# Designing a minibinder for LptC

The target is the LPS export ABC transporter periplasmic protein LptC from Rhodocytophaga.

Target sequence: MLLLACKGDDKDLQAIKPYTGPKLVSENIRHTYTDSAKIKMYMAAPREEIMDNGDKIWPKGVYIEFYNENQIRTTTLRANSGVFYQEKNQYTVTGNVVIIDSVKTQKMNTEELHWTPKTQKIFTDKFVVIQTKSDTLKGQGLEANQDFSRWKILKPTGTLPLSQQ

Starting binder: NDDDEENAALAKSAERLARRLAKLQASDGGEEEEVLALIVQILLIFILMHLMFNDSGGDVDRESSQ

Backbone model:
Amino acid sequence: MLLLACKGDDKDLQAIKPYTGPKLVSENIRHTYTDSAKIKMYMAAPREEIMDNGDKIWPKGVYIEFYNENQIRTTTLRANSGVFYQEKNQYTVTGNVVIIDSVKTQKMNTEELHWTPKTQKIFTDKFVVIQTKSDTLKGQGLEANQDFSRWKILKPTGTLPLSQQ
Amino acid sequence: NDDDEENAALAKSAERLARRLAKLQASDGGEEEEVLALIVQILLIFILMHLMFNDSGGDVDRESSQ
């Protein structure tokens, strides 16, 4: 509408303030995915932002539970934040990423983990720690290919990863 | 069209991965199979998460009978 110079830093009478924030904000979101009345997954986040370009942002953390066919929660994922990048077609979870399988006693820790729906690749260039009941595997970087028959720690340290032996 | 093909392929992949996970969890495999099972579970989490956002919208109100 107008710049009347009363603000000094607005440049144009026709400038309405560009909205640079999210188009949609949801607080305390909880998603439950069911199939045939059986829960498959639960997701919670304190905040979800949907951006104009289609990006989805969970800036205050994500928490995800996976349920097996017997309705037992077998797996959780936590991270301090998450993003779906629309242009990249990529999910990224960041900050103290912890995946726990409490039935098989397995755990993965990393600072960042990516997944691409189109290629179905899981990857990171950050340090990864994988704890199984039989061993602990560590290294810089991880990749798992699209058929998920294969995984690799890119620069292993200490204990040798099975996929690189 | 890209979205439809991706979602159909992901749904089929999820079914295959769930069958593979069941086999991995039923066996007393070695460390490599243990890590593979963990990787498959992470993948299923991501696939289901994506399908929630691109499926019937049950993500927020799938239990919407509440």

Every structure and binding outcome here is a computed prediction, with no measured affinity behind it.

## Design 1

Problem: How does H50F + D55E, in the binder's second helix and the following loop, compare with the starting sequence, our first reference?

Solution: Predicted affinity holds level, so the reference stays. Binder His50 hydrogen-bonds to target Tyr91 and rests against Trp115 and Pro117. Phenylalanine gives up that bond but also reaches target Phe84 and Asn89, perhaps an even trade. Neither acid at binder position 55 keeps hold of the target.

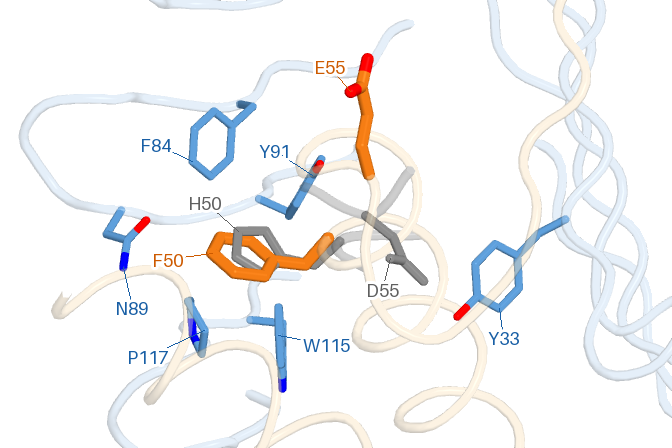
H50F + D55E, with old side chains gray, new ones orange and target residues, including Tyr91 and Trp115, blue. These views use one predicted model apiece and draw its polar contacts as dashes; some don't hold up in repeat predictions, and the text doesn't count them.

## Design 2

Problem: What comes of adding aromatic rings to the second helix with E34Y + L44F?

Solution: The pair is predicted to weaken binding and is dropped. Tyr34 loses the binder glutamate's hydrogen bonds to target Thr132 and Ser134 and leans on Lys104. Phe44 meets target Phe66, as leucine did, while neighboring binder Ile45 leaves target Leu77. Either swap could be responsible.

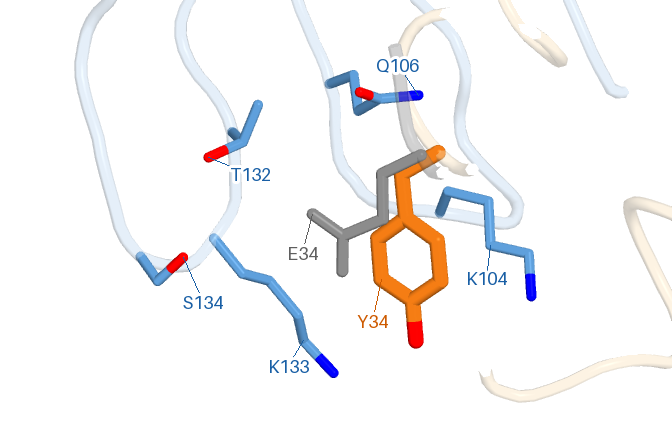
E34Y with target Lys104, Gln106, Thr132 and Ser134.

## Design 3

Problem: How do glutamines in the second helix and the binder's strand, V40Q + E63Q, fare?

Solution: Predicted affinity falls, and neither is kept. Binder Val40 only grazes target Phe148, whereas Gln40 hydrogen-bonds to its backbone. Position 63 goes from no lasting contact to brushing target Thr34. Elsewhere, the binder loses touch with target Leu77 and Leu137, which may outweigh the new bond.

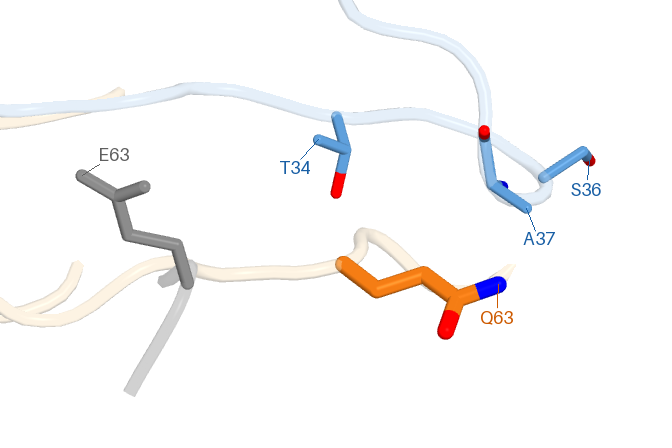
E63Q near target Thr34, Ser36 and Ala37, with the old binder overlaid on the new pose.

## Design 4

Problem: E34K + I42V reverses a charge and shortens a side chain in the second helix. What follows?

Solution: The predicted effect is neutral, and the reference stands. Binder Lys34 keeps the backbone hydrogen bond to target Gln106 but loses the bonds to Thr132 and Ser134, suggesting these are dispensable. Binder Val42 still meets target Ile99 and Ile122, though it falls short of Met108.

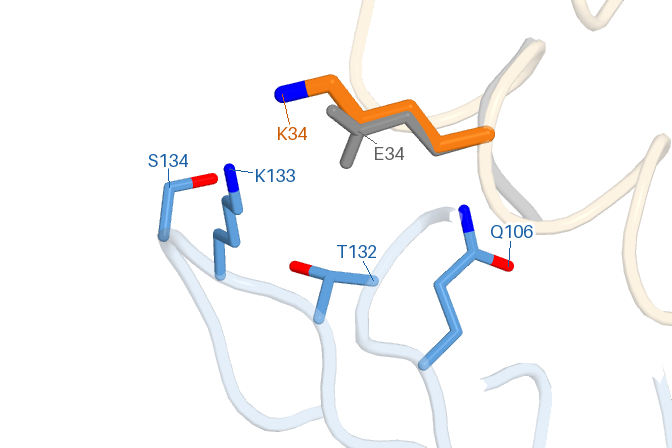
E34K with target Gln106, Thr132, Lys133 and Ser134.

## Design 5

Problem: What happens when S13Q + M49F enlarges a residue in each helix?

Solution: Expected affinity is about the same, so neither swap is adopted. Binder Gln13 hydrogen-bonds to target Gln120, which serine only skimmed. Phe49 keeps the methionine's target partners, Met41, Met43, Trp58 and Tyr91, and adds Ile64. This hydrophobic pocket apparently has room for a ring.

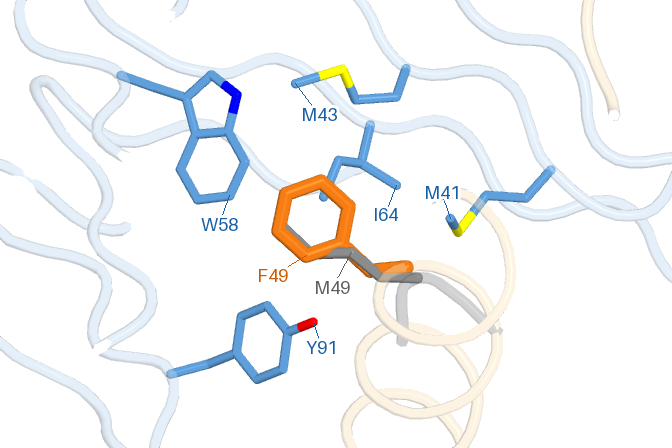
M49F among target Met41, Met43, Trp58, Ile64 and Tyr91.

## Design 6

Problem: What does D59K + D61I do by replacing acids in the binder's strand and the loop before it?

Solution: It is predicted to strengthen binding and becomes the reference. Binder Asp59 hardly reached target Thr32, and Asp61 had no stable partner. Now Lys59 pairs backbone to backbone with target Thr34, and Ile61 with Thr32, while binder Ser65 bonds to target Glu27 and Asn28.

The tail appears to lie along a target strand, extending the sheet. Isoleucine favors strands more than aspartate does, which may help, though neither swap is tested alone.

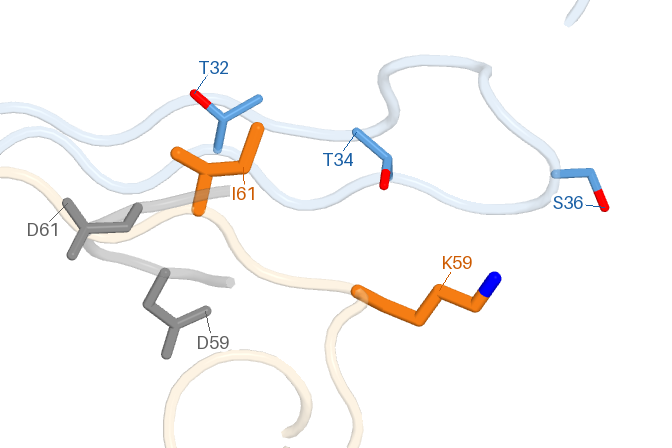
D59K + D61I beside target Thr32 and Thr34, with the old binder superimposed on the new pose.

## Design 7

Problem: Against this reference, how does L17A + R62I, in the first helix and the strand, perform?

Solution: The modelled interface deteriorates, and the pair is discarded. Binder position 17 still touches target Phe148, and position 62 still touches His31. Further off, binder Phe46 loses target Leu113, and binder Ser64 loses target Ile29. The contacts at the swapped sites do not explain the decline.

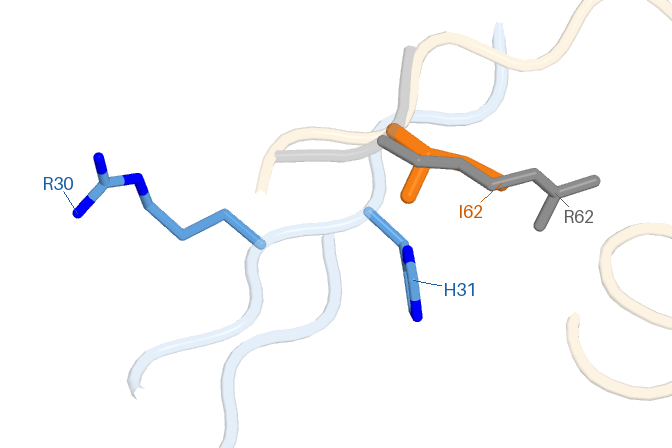
R62I with target Arg30 and His31.

## Design 8

Problem: What is the effect of E32Q + L44P, both in the second helix?

Solution: Predicted affinity falls sharply, so the reference stays. Binder Gln32 settles against target Ser163, where glutamate brushed Trp151 and Gln164. Pro44 still touches target Phe66, but proline lacks the amide hydrogen needed for helical hydrogen bonding. Strain in the main binding helix is a likely cause, although the swap is not isolated.

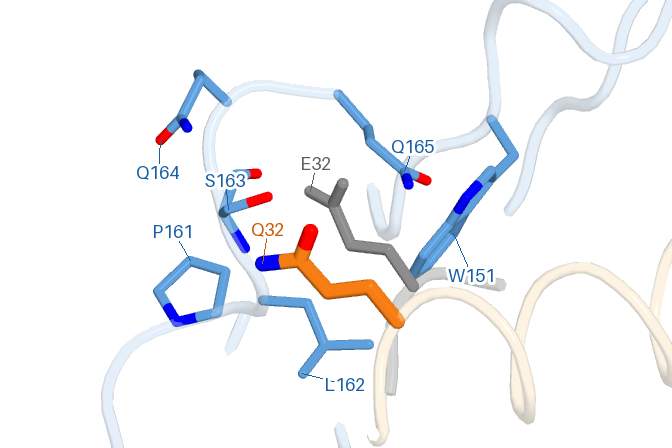
E32Q near target Trp151, Ser163 and Gln164.

## Design 9

Problem: R20F + E63N removes charges from the first helix and the strand. Does it matter?

Solution: The modelled interface is about as good as before, and neither swap is kept. Binder Phe20 lies against target Phe148, which arginine scarcely reached. Asn63 loses the glutamate's salt bridge to target Arg30 but preserves the backbone pairing, which may matter more here.

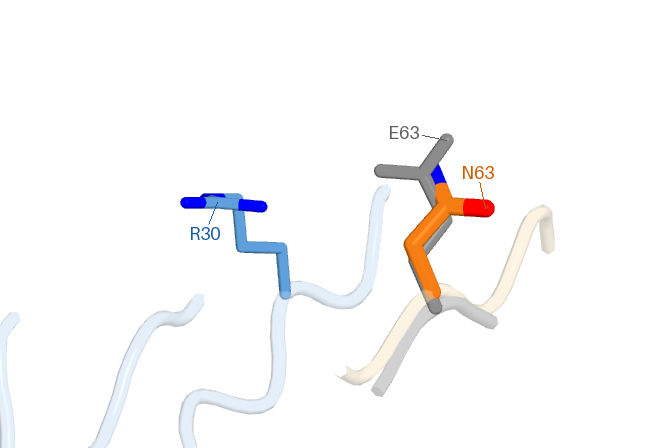
E63N beside target Arg30.

## Design 10

Problem: How does I42V fare with another second-helix partner, in E32Y + I42V?

Solution: Predicted binding is essentially unchanged, as is the reference. Binder Tyr32 rests on target Trp151 and hydrogen-bonds to it, where glutamate made only glancing contact. Val42 again loses target Met108. The effects may cancel, or both may be small.

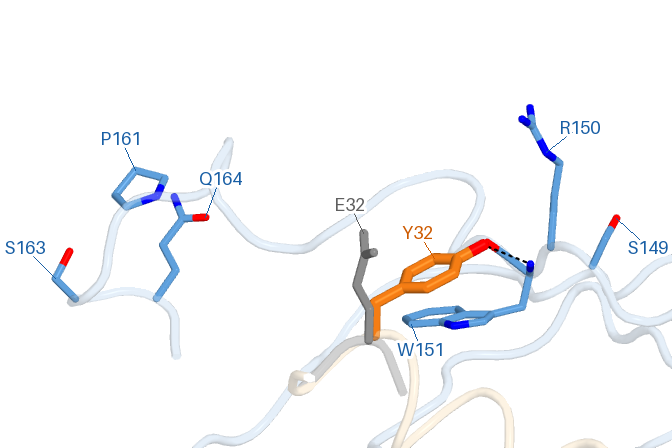
E32Y with target Trp151, Ser163 and Gln164.

## Design 11

Problem: What results from the more hydrophobic Q25L + V60I, in the first helix and the strand?

Solution: The pair is expected to reduce affinity and is set aside. Binder Leu25 keeps the glutamine's contact and backbone bond with target Lys104. Val60 sat against target Tyr33, yet the larger Ile60 only skims it and Thr32, and binder Phe46 loses target Leu113. A poorer fit of the strand is one possible reason.

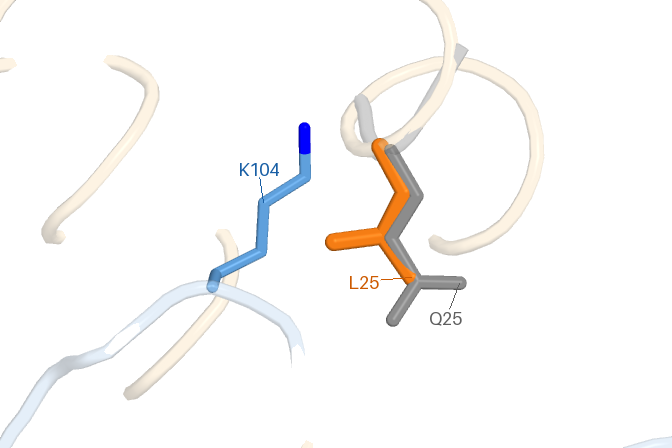
Q25L beside target Lys104.

## Design 12

Problem: E31Q + M49R removes an acid and adds a base in the second helix. What happens?

Solution: The predicted effect is strongly negative, and both are rejected. Binder Gln31 ends a like-charge encounter with target Asp135 and still touches Leu137. Arg49 forms a salt bridge with target Glu48 but loses the methionine's contacts with Ile64 and Tyr91. Putting a charge in this oily pocket probably costs more than the bridge returns, consistent with phenylalanine being tolerated there.

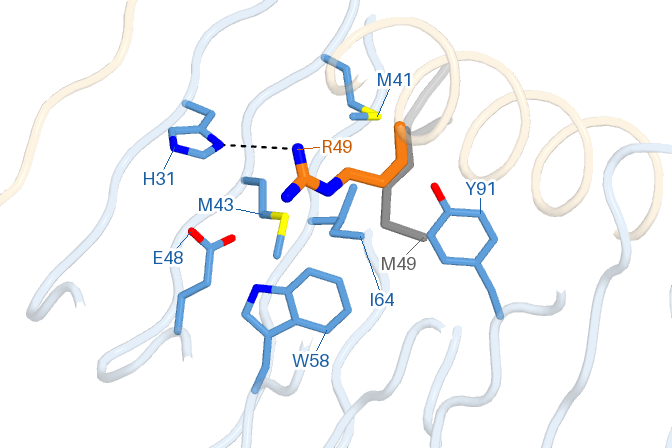
M49R with target Met41, Met43, Glu48, Ile64 and Tyr91.

## Design 13

Problem: How does I45L + R62D, an isomer in the second helix and a charge reversal in the strand, compare?

Solution: It is predicted to weaken binding, leaving the reference in place. Binder Ile45 touches target Ile64, Phe66, Thr75 and Leu77, but leucine retains only Phe66, suggesting that branching matters. Asp62 gives up the arginine's contact with target His31 and merely grazes Arg30. Both losses could contribute.

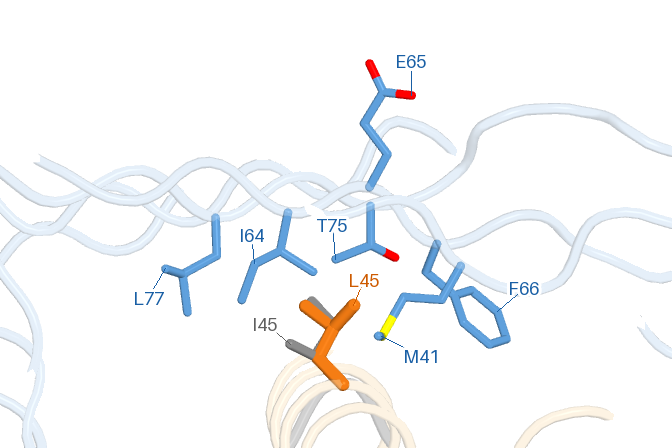
I45L with target Ile64, Phe66, Thr75 and Leu77.

## Design 14

Problem: What do acids in the second helix and the tail, L36E + S65D, bring?

Solution: Predicted affinity rises, and this becomes the reference. Binder position 36 moves from target Phe148 to the polar Ser149. Asp65 keeps the serine's backbone pairing with target Glu27 and its bond to Asn28, and trades a further bond to Glu27 for a salt bridge with Arg30. That bridge may secure the strand's end, though Glu36 could share the credit.

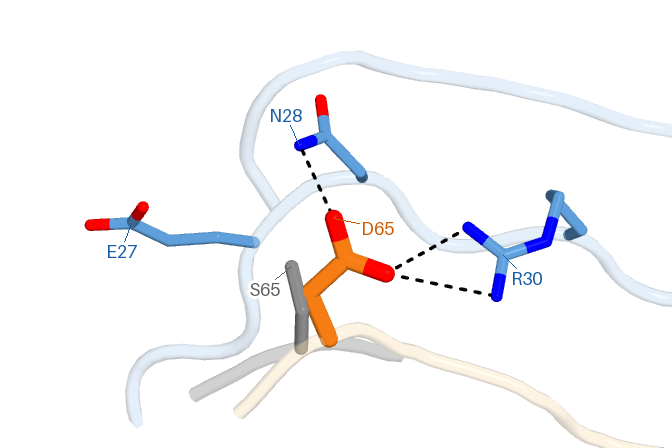
S65D with target Glu27, Asn28 and Arg30.

## Design 15

Problem: What does E31V + F53M, at opposite ends of the second helix, change?

Solution: Expected affinity stays level, and the reference is retained. Binder Val31 still touches target Asp135 and Leu137, without the like-charge repulsion. Met53 keeps the phenylalanine's contacts with target Met43, Lys56 and Trp58 but loses His31. A flexible hydrophobic side chain seems adequate here.

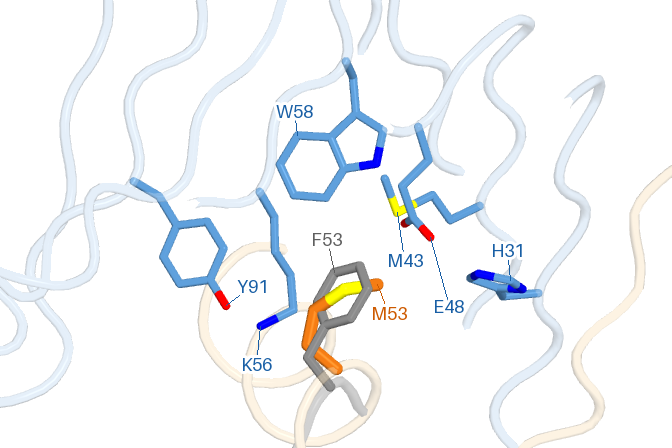
F53M with target His31, Met43, Lys56 and Trp58.

## Design 16

Problem: How does the first helix take to glutamines, in E6Q + R20Q?

Solution: The predicted effect is negligible, so neither is carried forward. Binder Gln6 rests on target Pro117, which glutamate only brushed. Gln20 hydrogen-bonds to target Ser149, where arginine had no persistent partner. Such peripheral contacts may add little because water competes for polar groups.

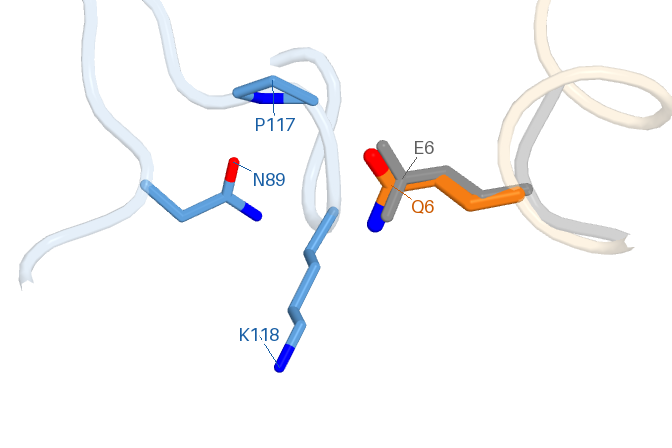
E6Q near target Asn89, Pro117 and Lys118.

## Design 17

Problem: What follows from L48N + R62Y, in the second helix and the strand?

Solution: Predicted affinity is little changed, and the reference holds. Binder Asn48 keeps the leucine's contacts with target Tyr33 and Met41 but loses Lys40 and Phe66. Tyr62 meets target His31, as arginine did. New polar contacts elsewhere, including a salt bridge from binder Asp28 to target Lys133, may offset the lost packing.

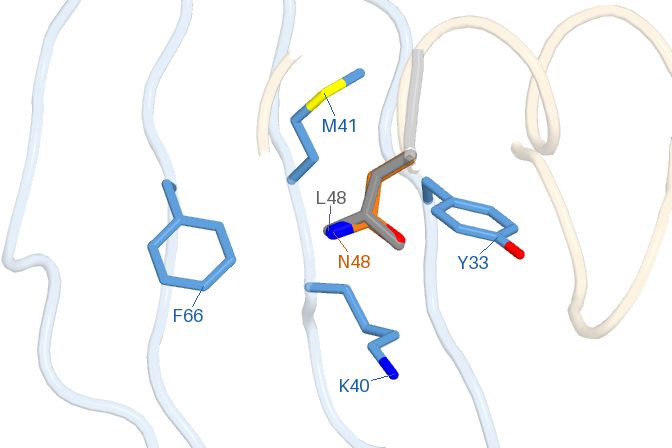
L48N with target Tyr33, Lys40, Met41 and Phe66.

## What the predictions favor

Design 14 is the best overall. It carries L36E + D59K + D61I + S65D and is predicted to bind more strongly than the start, with a confidently modelled interface.

Final binder: NDDDEENAALAKSAERLARRLAKLQASDGGEEEEVEALIVQILLIFILMHLMFNDSGGKVIRESDQ

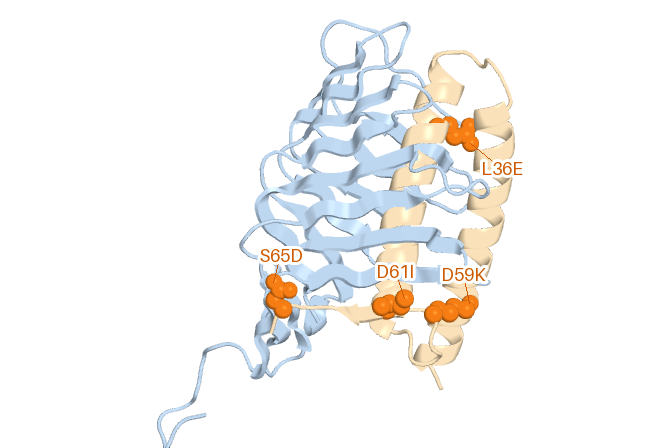
The final complex, with the target pale blue, the binder pale orange and side chains that differ from the start as orange spheres.

The predictions favor an unbroken, largely hydrophobic helix against the target's sheet. Binder Ile42 meets target Ile99 and Ile122, Ile45 reaches Ile64 and Leu77, and Phe46 lies against Tyr91 and Trp115. Binder Met49 and Phe53 cover the patch around target Met43, and either position appears to accept methionine or phenylalanine. Polar side chains suit binder Gln41, which bonds to target Thr75 and Asp101, and Glu36, beside target Ser149.

They also favor a binder strand paired with the target's backbone from Glu27 to Thr34, with lysine at binder position 59, valine at 60, isoleucine at 61 and an acid at 65 facing target Arg30. Both predicted gains involve this tail.

Because swaps come in pairs, the cautions are inferences. The models argue most against proline at binder position 44 and a charge at 49, and less strongly against leucine at 45 or aspartate at 62. Extra contacts from the first helix bring no clear predicted benefit.